A methionine flanked by glycines sits in a loop of this target, a bacterial DUF6966 domain-containing protein. From there the site runs past an aspartate to a leucine-rich stretch and a largely polar helix.

Target: MTKYNTVDLKLKRMVELLQINDSGREWEEALEMLRVEFQNSPKHASSKLLSMYGGMGSLNDIILYRNGQLLLTENNEFDVLREQLHDQVKMST

The starting design was a 66-residue minibinder that laid two helices across this site: PNIFITLKYISIIRSYIIFIIKVLRMKAKNDKNGGDDDIDDKIKRTGRSLIRKLIIRITEFIEFLA

Folding the sequences together gives this model.
Amino acid sequence: MTKYNTVDLKLKRMVELLQINDSGREWEEALEMLRVEFQNSPKHASSKLLSMYGGMGSLNDIILYRNGQLLLTENNEFDVLREQLHDQVKMST
Amino acid sequence: PNIFITLKYISIIRSYIIFIIKVLRMKAKNDKNGGDDDIDDKIKRTGRSLIRKLIIRITEFIEFLA
Repeated sequence: MTKYNTVDLKLKRMVELLQINDSGREWEEALEMLRVEFQNSPKHASSKLLSMYGGMGSLNDIILYRNGQLLLTENNEFDVLREQLHDQVKMST
Repeated sequence: PNIFITLKYISIIRSYIIFIIKVLRMKAKNDKNGGDDDIDDKIKRTGRSLIRKLIIRITEFIEFLA
């Protein structure tokens, strides 16, 4: 879980995980747009990303499944990336 | 207004419960089939994450209703 060291690489991997999921298309698009925004406006993108954590229906409520099957490895990886991404971005602000 | 927020909480809480039940069934199946330790660890981590989030959303919902 350490090979995704940058914000860009973490977001890229999280988008990849969402792509194999039956749900999360809107989150896939949102995170991909955010990844692009990080290249152009890092401060704005950081604020936007942090606002997506917490609250009902937030990034923290994403569960990865396919054909009604819970994806154990993918959910564990996504949980780690999500936590690391939050901490990394929060430290940069 | 408030009815939409209530329905959203109910939907999210129901989803967590459904997936927690799936985790419990995966745990039972893995234990019956020889108990692969790597799979067992992943099941337990996923289960703990889901339960923690369920408790948070239930607590928020109770506060919202008050």

The structures and outcomes described here are a model's predictions, plausible but never measured.

## Ile12His

Ile12, on the binder's first helix, rested against the target's loop methionine, Met56. The predicted effect of Ile12His was negative. Histidine kept that contact and also reached target Asp61, while binder Tyr16 stopped packing against Asp61, so the new ring may have crowded its neighbour.

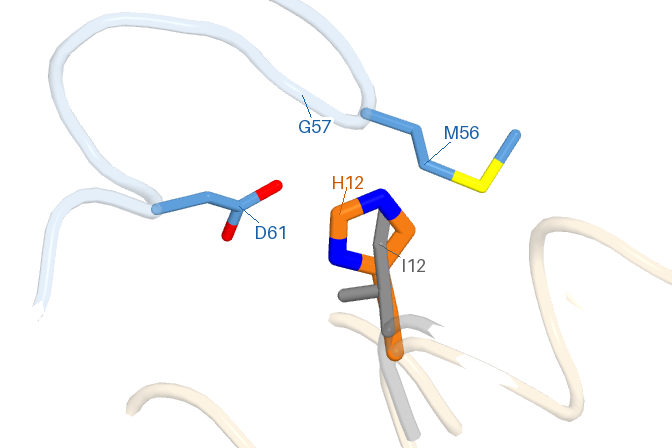
Ile12His, with the old side chain in gray, the new one in orange, and target Met56, Gly57 and Asp61 in blue. Each close-up shows one of several predicted models, with close polar atoms joined by dashes; only those that persist from model to model count as bonds in the text.

## Tyr16Arg + Thr46Asp

Binder Tyr16 hydrogen-bonded to target Asp61 and lay against it and Ile63. Thr46, on the second helix, touched target Leu70 and Leu72 and hydrogen-bonded to Asn76. Tyr16Arg + Thr46Asp was strongly disfavored by the calculation. No reliable binding pose emerged. Charges near nonpolar surfaces may be costly, but neither edit can be singled out.

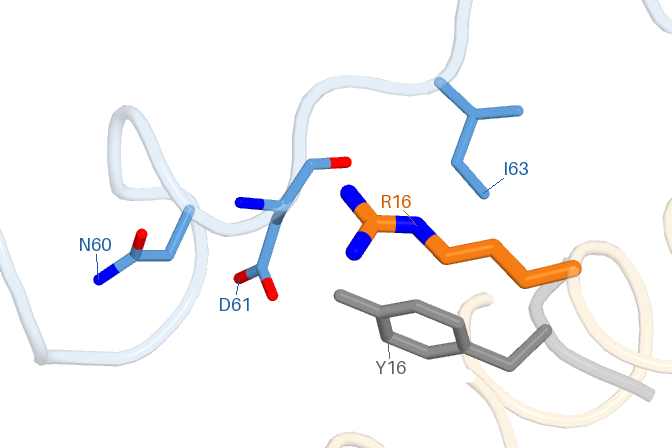
Tyr16Arg overlaid on the earlier pose, with target Asn60, Asp61 and Ile63.

## Tyr16Thr

Tyr16Thr kept a hydroxyl but removed the ring that met target Asp61 and Ile63. The modelled interface deteriorated sharply, leaving the binder's placement uncertain. Threonine is probably too short to supply tyrosine's combination of packing and hydrogen bonding.

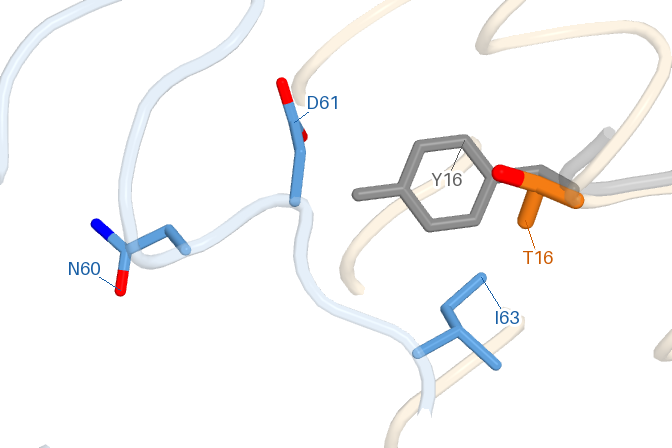
Tyr16Thr beside target Asn60, Asp61 and Ile63.

## Met26Phe

Binder Met26, late in the first helix, lay against target Leu70 and Leu72. Met26Phe was predicted to weaken binding greatly, and the model could not settle on a complex. A flexible chain may fit these leucines better than a rigid ring.

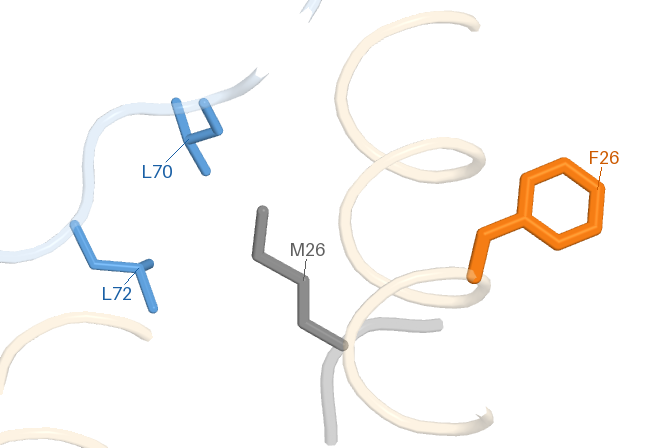
Met26Phe overlaid on the earlier pose, with target Leu70 and Leu72.

## Arg57Lys

Arg57, on the binder's second helix, formed a salt bridge with target Asp61, hydrogen-bonded to the Gly55 backbone and touched Met56. Arg57Lys had a large negative predicted effect, with no dependable pose. Since the charge was preserved, arginine's reach and its broad hydrogen-bonding tip probably mattered.

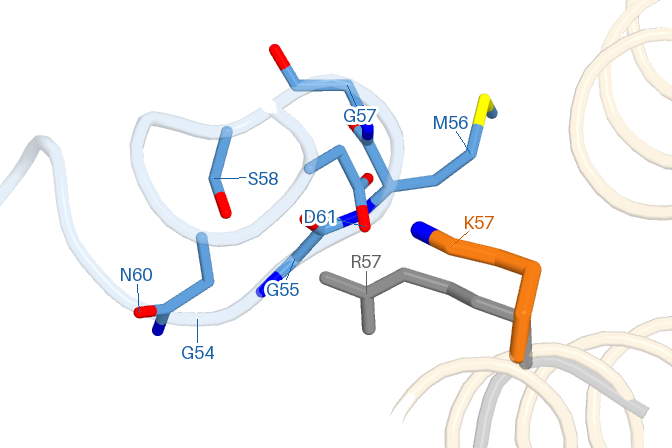
Arg57Lys overlaid on the earlier pose, near target Gly55, Met56, Ser58 and Asp61.

## Glu60Phe

Binder Glu60, further along the second helix, only grazed target Met56. The calculation heavily disfavored Glu60Phe and gave no trustworthy arrangement. So faint an original contact does not explain the loss.

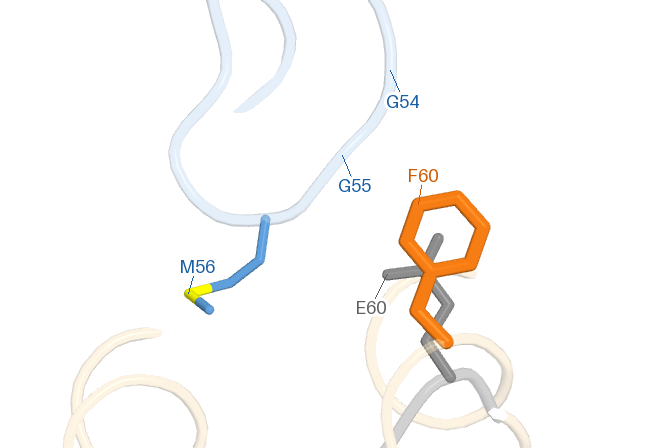
Glu60Phe overlaid on the earlier pose, with target Gly54, Gly55 and Met56.

## Arg57Leu

Arg57Leu put a nonpolar side chain where the binder's arginine had engaged target Gly55, Met56 and Asp61. Predicted binding weakened greatly, and the pose became uncertain. Leucine can form neither the salt bridge nor the hydrogen bond, which again suggests a need for arginine's tip.

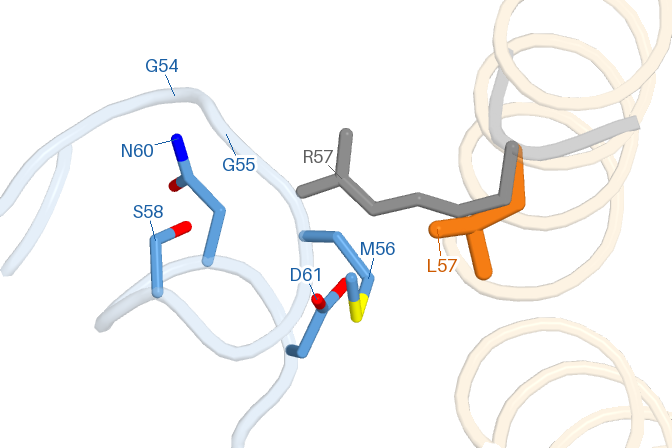
Arg57Leu overlaid on the earlier pose, near target Gly55, Met56 and Asp61.

## Lys8Leu

Lys8, early in the binder's first helix, leaned on target Met56. With Lys8Leu, the modelled interface deteriorated severely and no clear placement remained. Leucine would ordinarily suit a methionine neighbour, so the contacts leave this result unexplained.

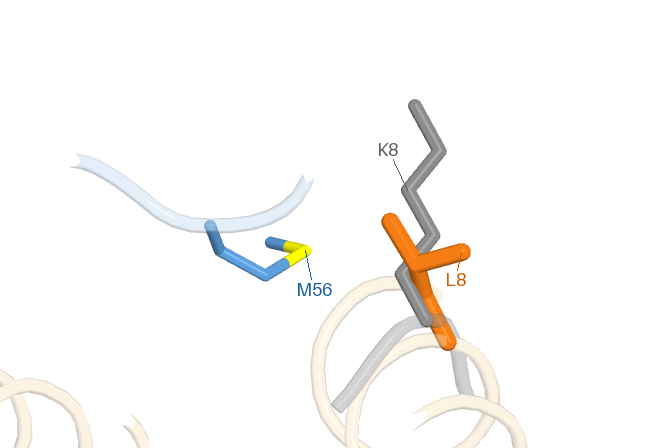
Lys8Leu overlaid on the earlier pose, with target Met56.

## Tyr16Lys

Tyr16Lys placed a positive charge where the binder's tyrosine met target Asp61 and Ile63. The predicted effect was strongly negative, and the complex was poorly defined. Any attraction to the aspartate apparently could not replace a hydroxyl-bearing ring.

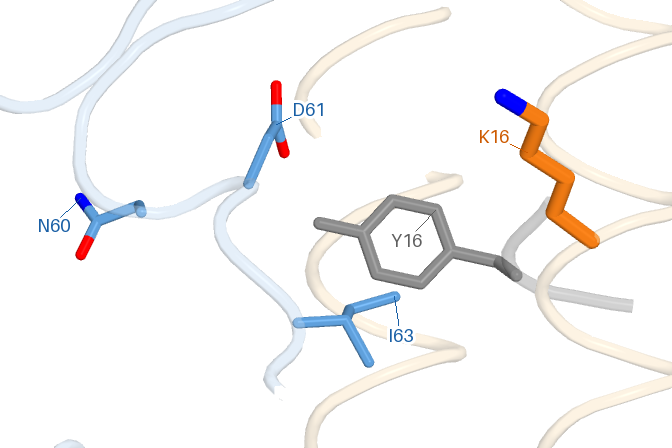
Tyr16Lys overlaid on the earlier pose, with target Asn60, Asp61 and Ile63.

## Tyr9Lys + Met26Lys

On the binder's first helix, Tyr9 touched target Met56, while Met26 met target Leu70 and Leu72. Tyr9Lys + Met26Lys was strongly disfavored, and the calculation found no convincing pose. Both edits brought charge to nonpolar contacts, and either could have been responsible.

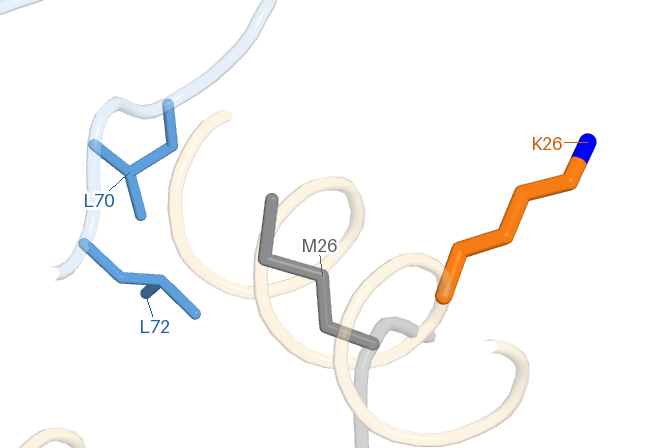
Met26Lys overlaid on the earlier pose, with target Leu70 and Leu72.

## Tyr9Thr + Ile12Tyr

Tyr9Thr + Ile12Tyr changed a pair of binder residues that rested on target Met56. The modelled interface deteriorated. Thr9 hardly reached the methionine, Tyr12 spread across target Met56, Gly57 and Asp61, and binder Lys53 lost its hydrogen bond to the target's Asn60 backbone. Relocating the ring may have shifted how the helices sat.

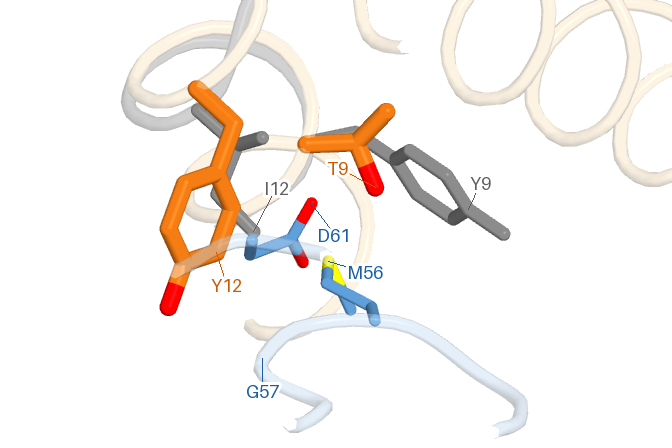
Tyr9Thr + Ile12Tyr beside target Met56, Gly57 and Asp61.

## Thr46Leu

Binder Thr46 sat against target Leu70 and Leu72 and hydrogen-bonded to Asn76. Thr46Leu was predicted to strengthen binding, and this variant replaced the start as the best design so far.

Leucine gave up the hydrogen bond, kept the leucine contacts and reached target Asn75. Binder Lys22 now touched target Leu70, and binder Lys42 met target Leu72 while losing its hydrogen bond to Thr73. Better nonpolar packing probably outweighed the lost polar bonds.

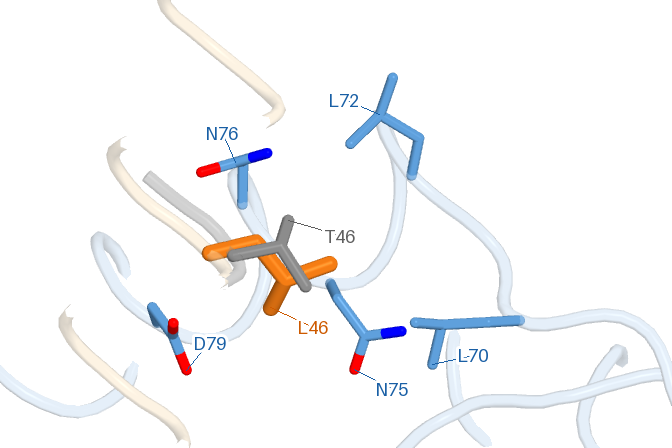
Thr46Leu among target Leu70, Leu72, Asn75, Asn76 and Asp79.

## Ile43Met + Glu60Leu

With Leu46 carried forward, Ile43Met + Glu60Leu altered the binder's second helix, where Ile43 touched target Leu72 and Glu60 brushed target Met56. The predicted effect was large and negative. Without a credible pose, the cause could not be traced to either edit.

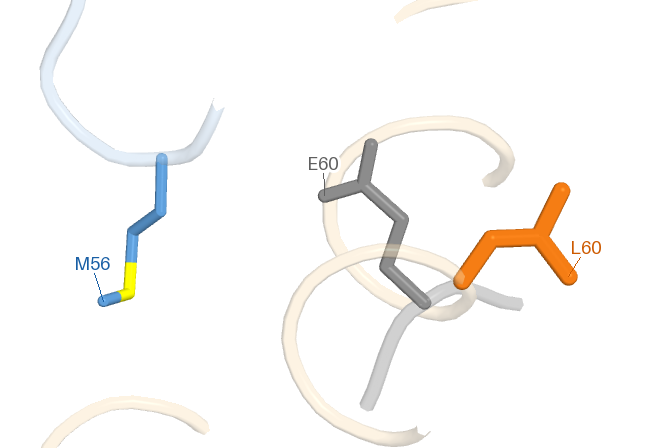
Glu60Leu overlaid on the earlier pose, with target Met56.

## Tyr16Lys + Lys22Tyr

Binder Tyr16 still engaged target Asp61 and Ile63, while Lys22 hydrogen-bonded to the target's Gly68 backbone and touched Leu70. The calculation strongly disfavored Tyr16Lys + Lys22Tyr and left the complex unresolved. Tyr16Lys had been similarly damaging alone, so this says little about Lys22Tyr.

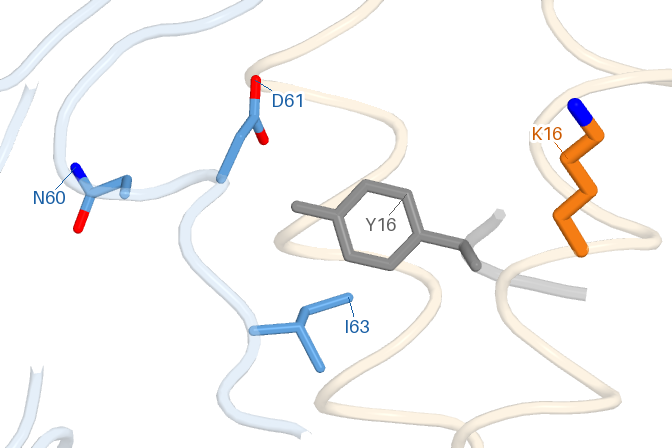
Tyr16Lys overlaid on the earlier pose, near target Asn60, Asp61 and Ile63.

## Tyr9Asp

Tyr9Asp replaced the binder's ring beside target Met56 with a short acidic side chain. It was predicted to weaken binding. Aspartate still touched the methionine, but a small charged group is probably a poorer partner for it than a broad aromatic face.

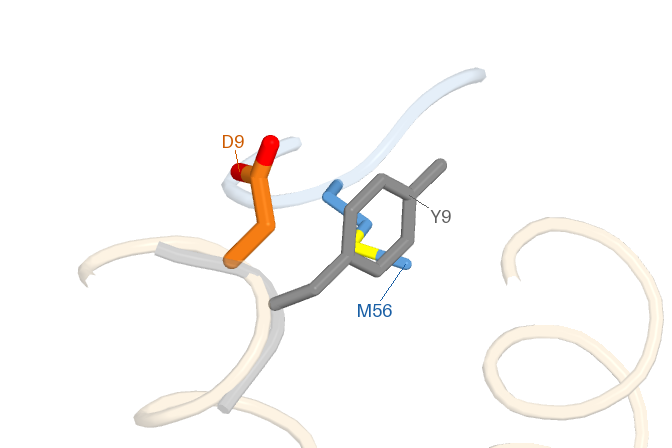
Tyr9Asp beside target Met56.

## Ser15Lys + Phe19Ala

In the binder's first helix, Ser15 had no consistent contact with the target, whereas Phe19 lay against target Ile63, Tyr65 and Leu70. With Ser15Lys + Phe19Ala the modelled interface improved, and both edits joined Leu46 in the best design so far.

Lys15 hydrogen-bonded to the target's Asp61 backbone and rested on Ile63, while Ala19 retained only the Ile63 contact. Binder Tyr16 gained a hydrogen bond to the target's Asn60 backbone, and binder Lys22 reached target Tyr65, though binder Arg57 no longer leaned on target Met56. Lysine's reach and the room freed by alanine may both have helped the helix settle, but neither edit was tried alone.

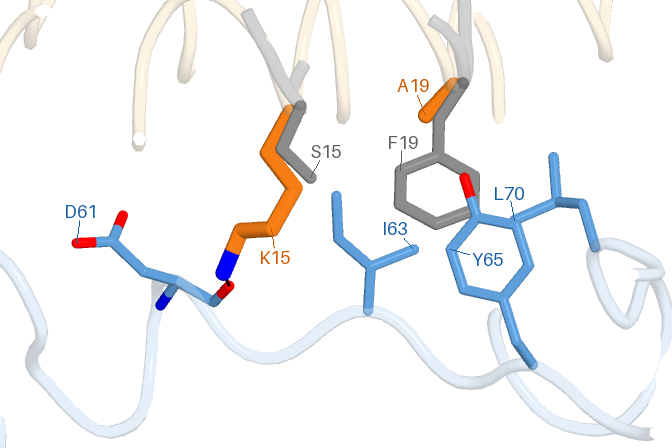
Ser15Lys + Phe19Ala with target Asp61, Ile63, Tyr65 and Leu70.

## Ile12Lys + Leu46Ile

Binder Ile12 contacted target Met56, and binder Leu46 met target Leu70, Leu72 and Asn75. Ile12Lys + Leu46Ile had a strongly negative predicted effect.

Lys12 left the methionine for target Asp61, and Ile46 touched target Asn75 and Asn76 but neither leucine. Binder Lys15 and Ala19 lost their target contacts, although Lys22 regained its bond to target Gly68 and Lys42 came against target Asn76. Losing nonpolar packing at both ends of the site probably unsettled the middle, though each edit's share is unknown.

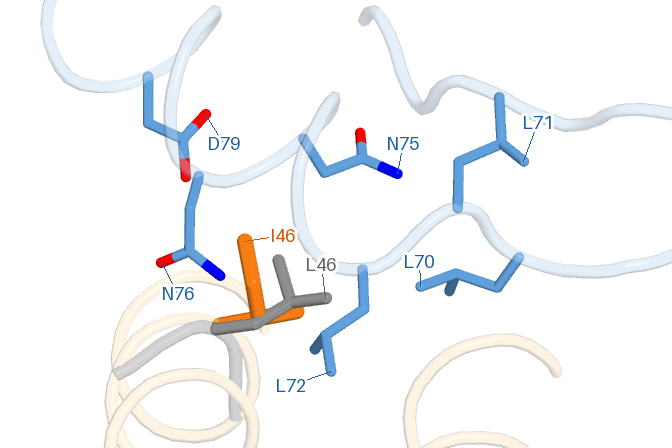
Leu46Ile among target Leu70, Leu72, Asn75 and Asn76.

## Met26Trp

Met26Trp enlarged the binder side chain facing target Leu70 and Leu72. It was disfavored by the calculation. Tryptophan kept those contacts and added target Leu71, and binder Lys22 bonded to the target's Gly68 backbone, so the contacts alone do not explain the decline. As with phenylalanine, a rigid ring may have fitted less comfortably.

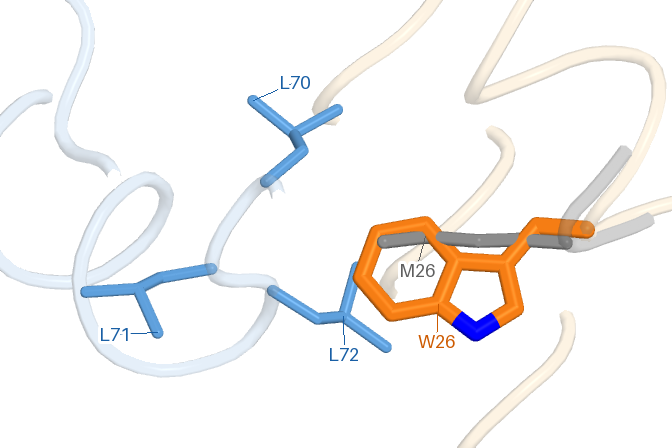
Met26Trp beside target Leu70, Leu71 and Leu72.

## What this target wants

The best design overall carried Ser15Lys + Phe19Ala + Thr46Leu. The calculation strongly favored it over the start and modelled its interface with confidence.

Final design: PNIFITLKYISIIRKYIIAIIKVLRMKAKNDKNGGDDDIDDKIKRLGRSLIRKLIIRITEFIEFLA

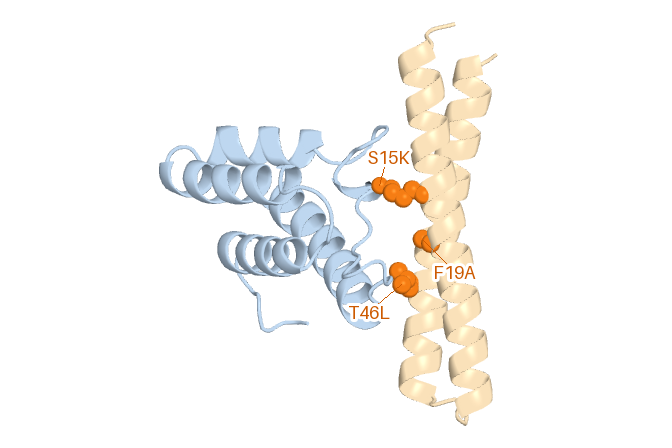
The final complex, with the target in pale blue, the binder in pale orange and the changed side chains as orange spheres.

The predictions favor a binder that meets target Asp61 with specific polar partners. Binder Tyr16 supplied a ring and a hydroxyl, and Arg57 supplied a salt bridge along with hydrogen bonds to target Gly55 and Ser58. Every replacement tried at either position was strongly disfavored. Nearby, a long lysine at binder position 15 paired with a small alanine at 19 suited the surface around target Ile63. Binder Ser49 and Lys53 gave target Asp79 polar partners, but were never varied.

At either end of the site, the predictions favor well-shaped packing: binder Lys8, Tyr9 and Ile12 around target Met56, and binder Met26, Ile43 and Leu46 on the patch formed by target Leu70 and Leu72. They argue against new charges at those contacts, aromatic rings at binder positions 12 and 26, and nonpolar replacements for binder Lys8 or Glu60.